# Mutating a minibinder against a Pseudomonadota enoyl-CoA hydratase

The target is enoyl-CoA hydratase from Pseudomonadota.

Target sequence: MEMRWGLVPDMAGYPLWRGNVRDDVLRKLVYTNAEFSGAEACAMGFATETSEDPLARAMGLAEEIAGKNPEAVRAAKRLSNQLADSTDERLLLTESEEQTRIIGKANQMEAVMAFMERRAPSFSD

Starting binder: SLHFYAMAAKVILRAKKKSKKAKTMEERKKIAKDAYDEIKKKGGAEMAKSVSVPYLLDLLIPH

Predicted complex (target, then binder):
Amino acid sequence: MEMRWGLVPDMAGYPLWRGNVRDDVLRKLVYTNAEFSGAEACAMGFATETSEDPLARAMGLAEEIAGKNPEAVRAAKRLSNQLADSTDERLLLTESEEQTRIIGKANQMEAVMAFMERRAPSFSD
Amino acid sequence: SLHFYAMAAKVILRAKKKSKKAKTMEERKKIAKDAYDEIKKKGGAEMAKSVSVPYLLDLLIPH
């Protein structure tokens, strides 16, 4: 659409795409205003899957994740949010800091004990 | 089309800012629902089926 009217696409999408869609693929799509299917979009990295109800799918996954160590889940989210803006050295340092906050704490020990005892874990938050 | 995914990205990025401030799961669910409804309204129900499930999920994960 933008190239049809002599315009350049709004750059707001680039923060989400620049680790998931190959640079050369993205350039081709922007320059040519190419059309593509939902399946092609998944293959190119704009999405991971199609779903009849992506919101319901996401909520179901969130419920499953609620059974995990909440401190570890929050740490993973922080690391993922920093990937695009971090050097390899800084990302490795952040990984170590997040792991130090988790290892040996009550919830981490509960995860280990529950696994060894073959039971569901009981986490505090 | 790229237009749809650019619009969806804008909505999701705006929702991520709101989600950082959310303190309850109910707030995060409302933010995610509002974001998805806006994408569906602007892009249509068929295209909305290809919205990234992990990015919607990320709105639901506590910060």

All structures and binding changes here come from computation, and none has been measured.

## Along the binder's two ends and its last helices

The first variant combines S50Y, Y55W and I61V. In the starting binder, S50 grazes target A47, E49 and T50; Y55 hydrogen-bonds to the target's L16 backbone and N20; and I61 rests against target I65, V73 and K77.

The variant is predicted to bind more tightly and becomes the template, the design on which further mutations are made. Y50 reaches target G38, W55 stays on target L16 without the hydrogen bonds, and V61 retains only target K77. Added aromatic surface may outweigh the losses, though no mutation can be credited alone.

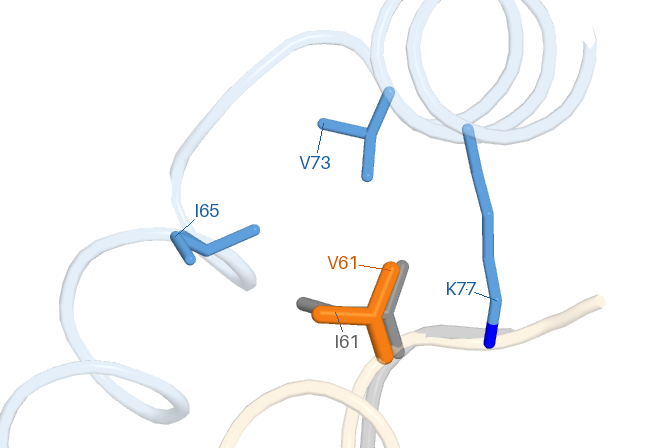
I61V beside target I65, V73 and K77, with the old side chain gray, the new one orange and target residues blue. Here and below, any dashes link polar atoms that lie close in one sampled model; the description keeps to bonds found in a majority of the models.

Next come L2V and Y36L. Binder L2 sits among target W17, L29, V30, F36 and F46, while Y36 covers target P54 and L55. The pair is computed to be unfavorable and is dropped. No reliable binding mode emerges, perhaps because valine is too short for that hydrophobic cluster.

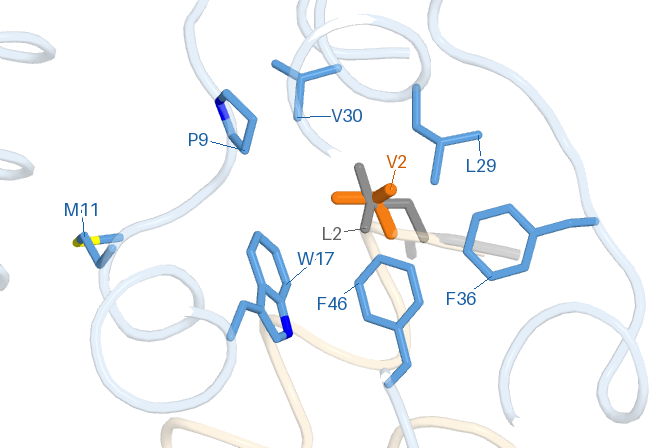
L2V near target W17, L29, V30, F36 and F46.

S1A, V51L and P54I alter a binder serine brushing target E35 and F36, a valine skimming target E49, T50 and P54, and a proline against target T48. Together they are predicted to stabilize the complex, giving a new template. A1 hydrogen-bonds through its backbone to target E35 and leans on target F36. Since L51 and I54 make only glancing contact, a better-seated N-terminus is one possible explanation.

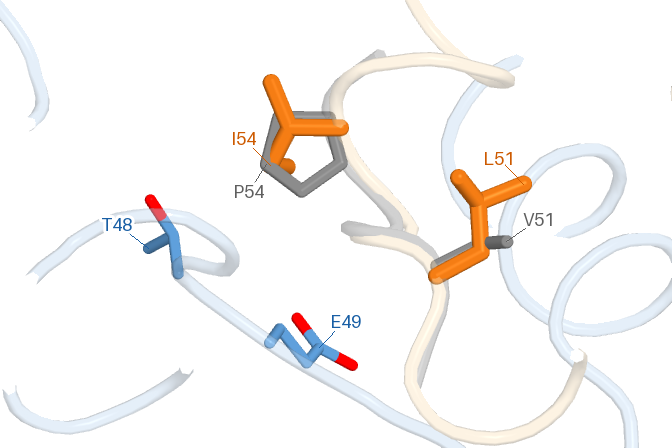
V51L and P54I beside target T48 and E49.

## The surface around target L16, W17 and F46

S52N and W55Y follow. Binder S52 touches target A47 and hydrogen-bonds to the target's T48 backbone, and W55 lies over target L16 and W17. Predicted binding is essentially unchanged, so the template stays. N52 adds packing against target T48, while Y55 gives up target W17 and recovers its hydrogen bonds. These effects may cancel.

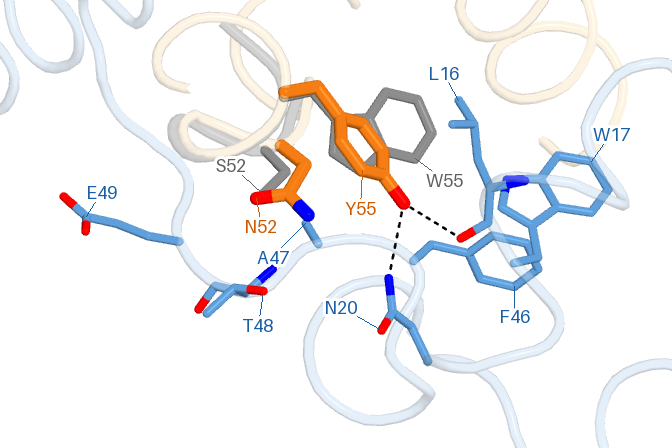
S52N and W55Y with target L16, W17, N20, A47 and T48.

A1S and Y5L replace the binder alanine at target E35 and F36 and the tyrosine nestled against target W17, F36, A41 and F46. This variant is predicted to bind more weakly and is set aside. S1 lacks the backbone hydrogen bond and L5 falls short of target A41; either could loosen this end.

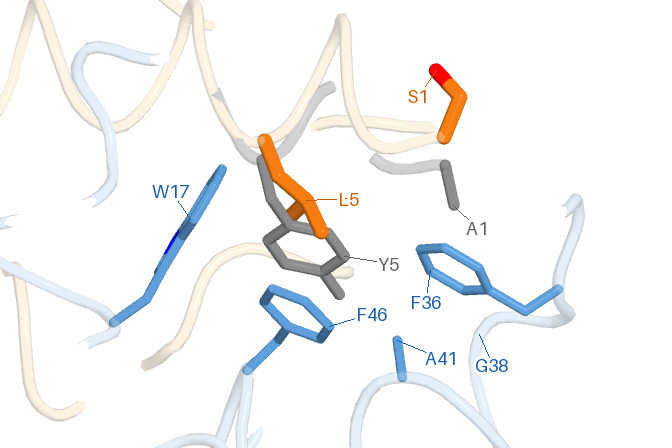
Y5L and A1S near target W17, F36, A41 and F46.

With I12V and A32S, the binder residues concerned are an isoleucine on target L16 and an alanine at the fringe of target L55. The computed effect is neutral, and neither is kept. Both contacts persist, suggesting that these modest changes fit.

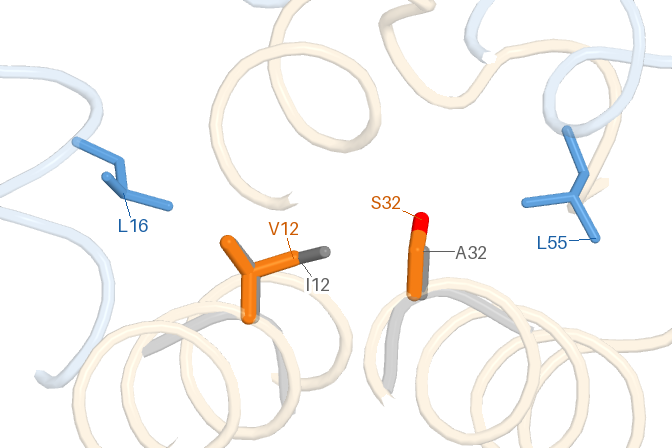
I12V and A32S with target L16 and L55.

A1L and Y5W put larger side chains where binder A1 meets target E35 and F36 and Y5 meets the target's aromatic cluster. They are predicted to destabilize the complex and are discarded. L1 loses the hydrogen bond, W5 loses target W17, and binder L2 slips off target L29. The extra bulk may displace the N-terminus.

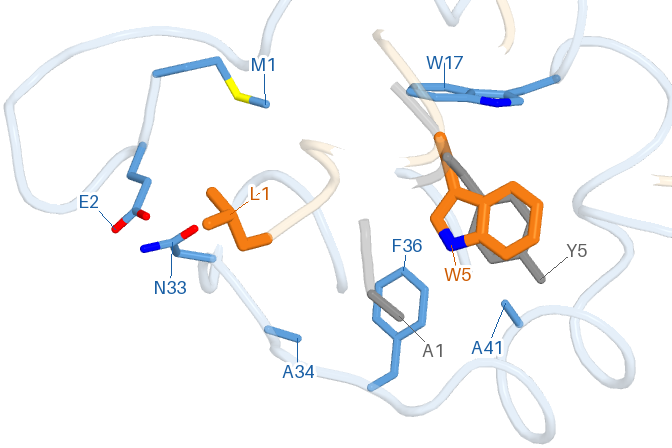
Y5W and A1L near target W17, N33, A34, F36 and A41.

## Across the target helix from P54 to I65

L13A, A32G and V53A each shorten a binder side chain. L13 contacts target A12, P15 and L16, and A32 grazes target L55. V53 has a backbone hydrogen bond to target E49 and also touches target T50, P54, R57 and A58.

Trimming them is computed to be unfavorable, and the template stands. A13 has no lasting contact, and A53 loses target E49 and T50, hydrogen bond included. Less buried surface is the likely cost, and glycine may also loosen the binder's second helix.

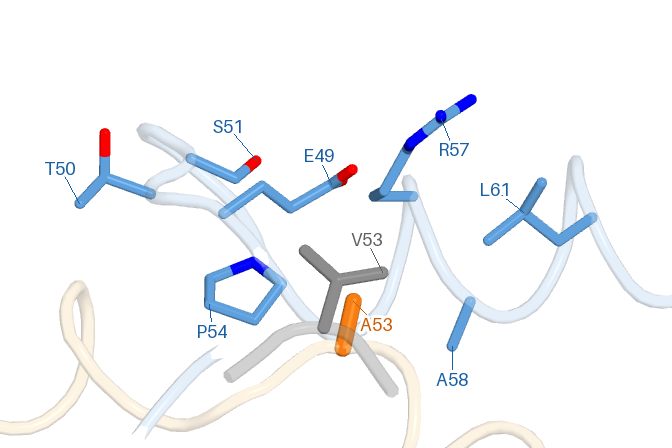
V53A among target E49, T50, P54, R57 and A58.

A6S and L56P change binder residues resting on target W17 and on target P54 and L55, respectively. The variant is predicted to bind far more weakly and is abandoned. It has no dependable placement, so the cause is a guess: proline may distort the fourth helix, and serine makes a hydrophobic contact polar.

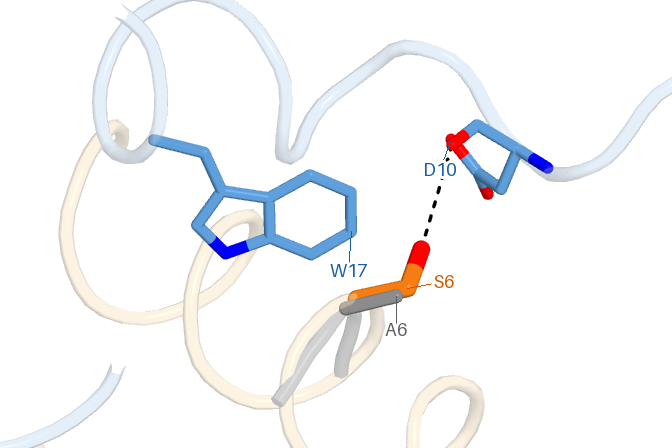
A6S near target D10 and W17.

Next are A32V, L51M and D58G. Binder A32 and L51 only skim the target, at L55 and around E49, while the D58 backbone hydrogen-bonds to target K77. The set is predicted to destabilize the complex greatly and is not retained. V32 now presses on target L55 and G58 keeps the hydrogen bond, but binder L2, S52 and L56 lose interactions with target L29, T48 and L55. Crowding by valine or flexibility from glycine could be shifting the binder.

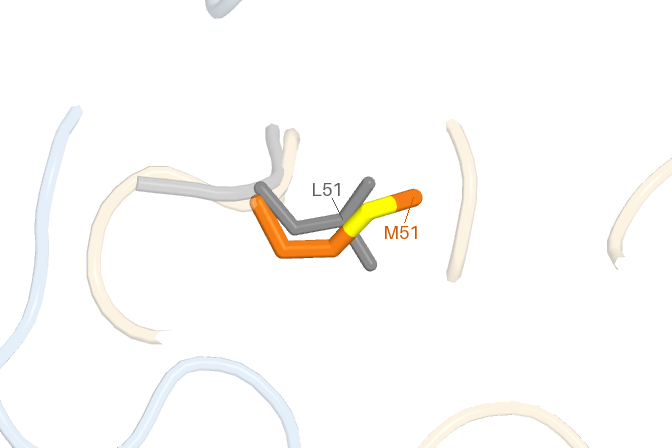
L51M, with no target residue close enough to draw.

A32K, L56N and L60F involve the same peripheral alanine, the binder leucine on target P54 and L55, and another lying along target A58, M59 and A62. This combination is computed to be strongly unfavorable and goes no further. No convincing complex forms. Asparagine is a poor partner for a nonpolar surface, and lysine or phenylalanine may be too bulky here.

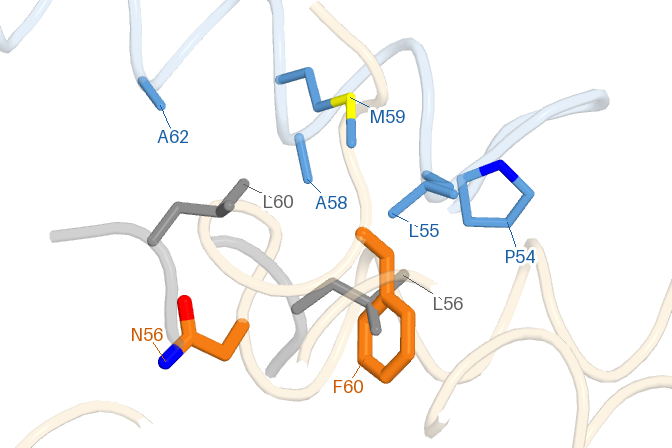
L60F and L56N, laid onto the template's pose, with target P54, L55, A58, M59 and A62.

## The target's N-terminal segment and the loop at T48

Y5P and M47E replace the binder tyrosine against target W17, F36, A41 and F46 and a methionine that just reaches target G38. Tighter binding is predicted, and this becomes the template.

The interface rearranges. P5 touches target W5 and W17, while E47 lies against target M3 and hydrogen-bonds to target W5. Binder L2 leaves target W17 and L29 for target W5, forming backbone hydrogen bonds with target R4 and G6. This strand-like pairing probably repays the lost packing, so the tyrosine seems useful only in the earlier arrangement.

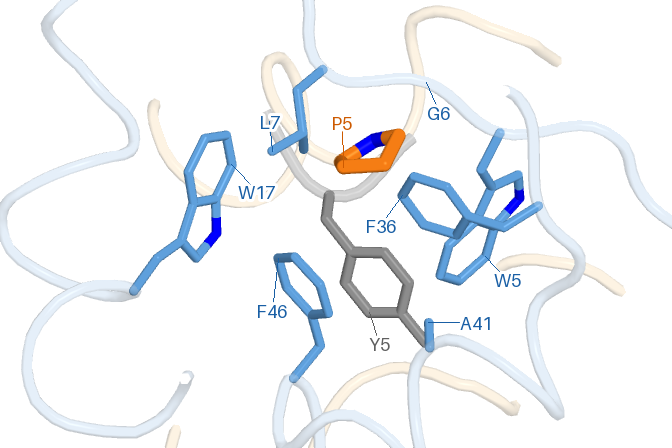
Y5P among target W5, G6, W17, F36 and F46.

K20E and S52N act on a binder lysine that forms a salt bridge with target D85 and a serine that now touches only target A47. The pair is computed to be favorable and is carried forward. E20 has no persistent partner, whereas N52 adds packing on target T48 and a hydrogen bond to its backbone. That may explain the gain, although S52N brought no net predicted benefit alongside W55Y, and K20E is never tested alone.

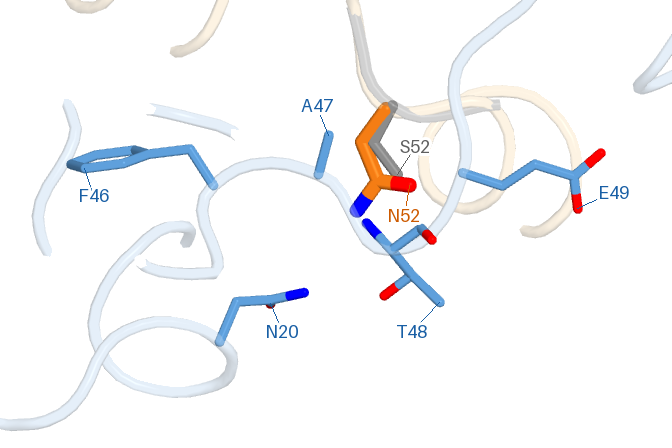
S52N beside target A47, T48 and E49.

## The second helix, facing target L55 and M59

M25F and K33E change a binder methionine with no stable contact and a lysine lying on target L55. Predicted binding hardly moves, and the template is kept. F25 reaches target M59 and E33 still meets target L55, presumably through its aliphatic stem. Binder N52 loses its packing on target T48, possibly offsetting any gain.

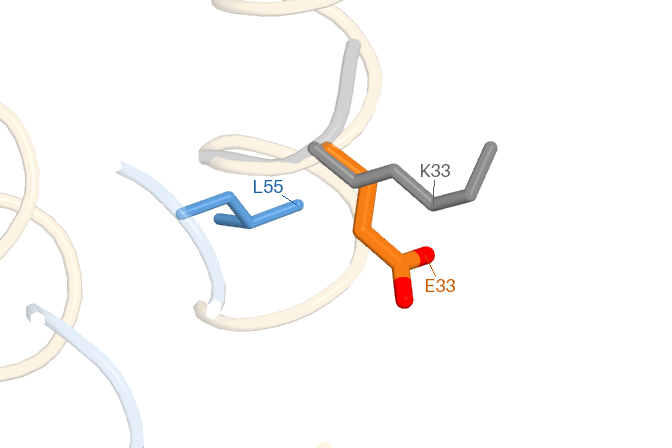
K33E next to target L55.

Y36L returns with I54M. Binder Y36 spans target P54 and L55, and I54 touches target T48. The variant is predicted to bind about as well as the template and is not adopted. L36 holds only target L55, while M54 stays on target T48. This tolerance points to L2V as the earlier problem, though the template has since changed.

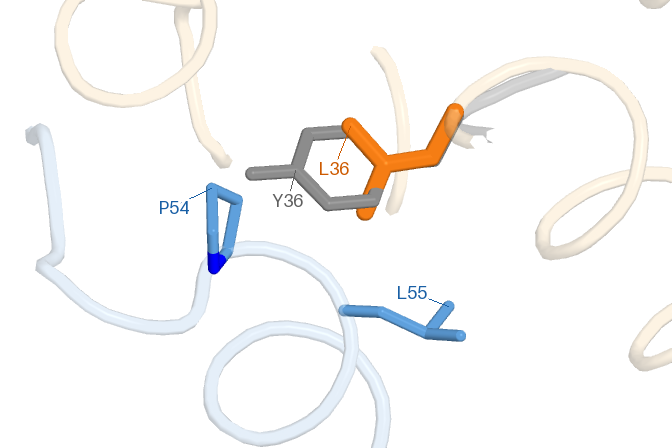
Y36L beside target P54 and L55.

K33E is then paired with D34E, at the binder lysine on target L55 and an aspartate without a regular target partner. Again the computed effect is neutral, leaving the template in place. E33 touches target L55 and M59, and E34 stays unengaged. Charge at position 33 appears to matter little.

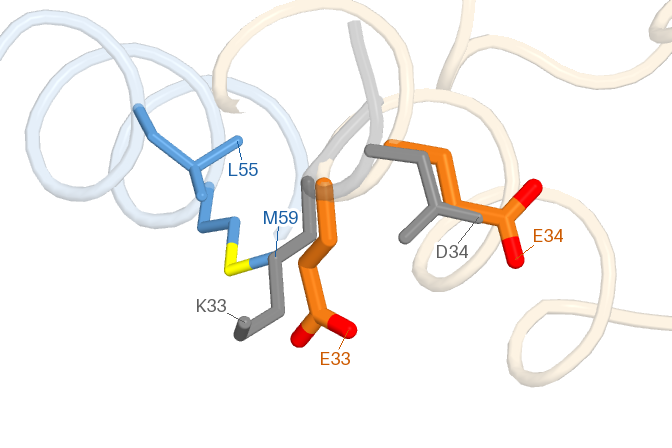
K33E and D34E with target L55 and M59.

Y36R and E47Y replace the binder tyrosine over target P54 and L55 and the glutamate engaging target M3 and W5. The mutations are predicted to destabilize the complex and are left out. R36 keeps only target L55, Y47 moves to target P54, and binder L2 loses its packing on target W5, G6 and E35. Because leucine at 36 also gives up target P54 without a net penalty, losing the glutamate is the likelier cause.

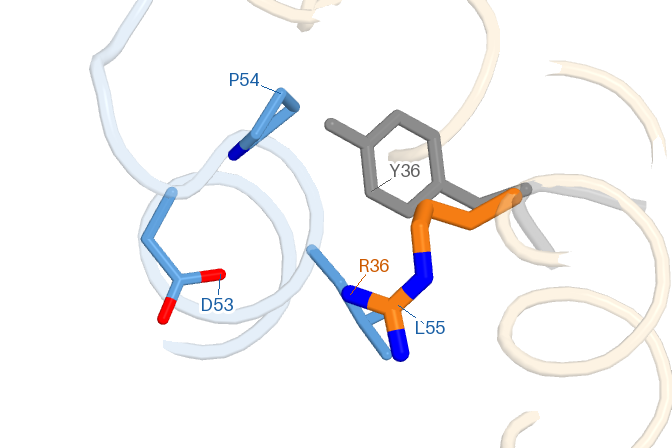
Y36R near target D53, P54 and L55.

## What this target wants from a binder

The best design is the template made by K20E and S52N, predicted to bind far more tightly than the starting binder.

Final binder: ALHFPAMAAKVILRAKKKSEKAKTMEERKKIAKDAYDEIKKKGGAEEAKYLNVIWLLDLLVPH

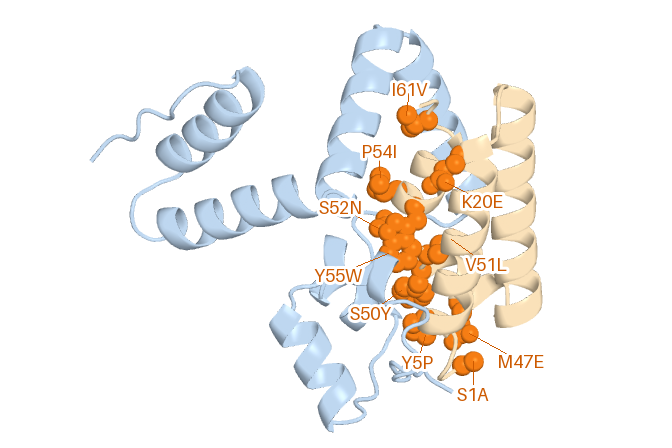
The final complex, with the target pale blue, the binder pale orange and side chains that differ from the start as orange spheres.

The predictions favor hydrophobic coverage of two surfaces. Binder A9, I12, L13 and an aromatic residue at 55 cover target P15, L16 and W17. Binder V53, L56, L57 and L60 line the target helix from P54 to I65, with tyrosine or leucine at 36 alongside.

Hydrogen bonds secure the edges. Binder L2 pairs with the target backbone at R4 and G6, with P5, E47 and Y50 gathered around target W5. Binder N52 and V53 bond to the target backbone at T48 and E49, and binder D58 and V61 hold target K77.

Binder positions 33 and 34 look permissive. The predictions argue against shortening L2, L13 or V53, putting proline or a polar residue at 56 or glycine at 58, enlarging A32 beyond serine, and replacing E47 with tyrosine. Each of these was tested with other mutations, so its individual cost remains an inference.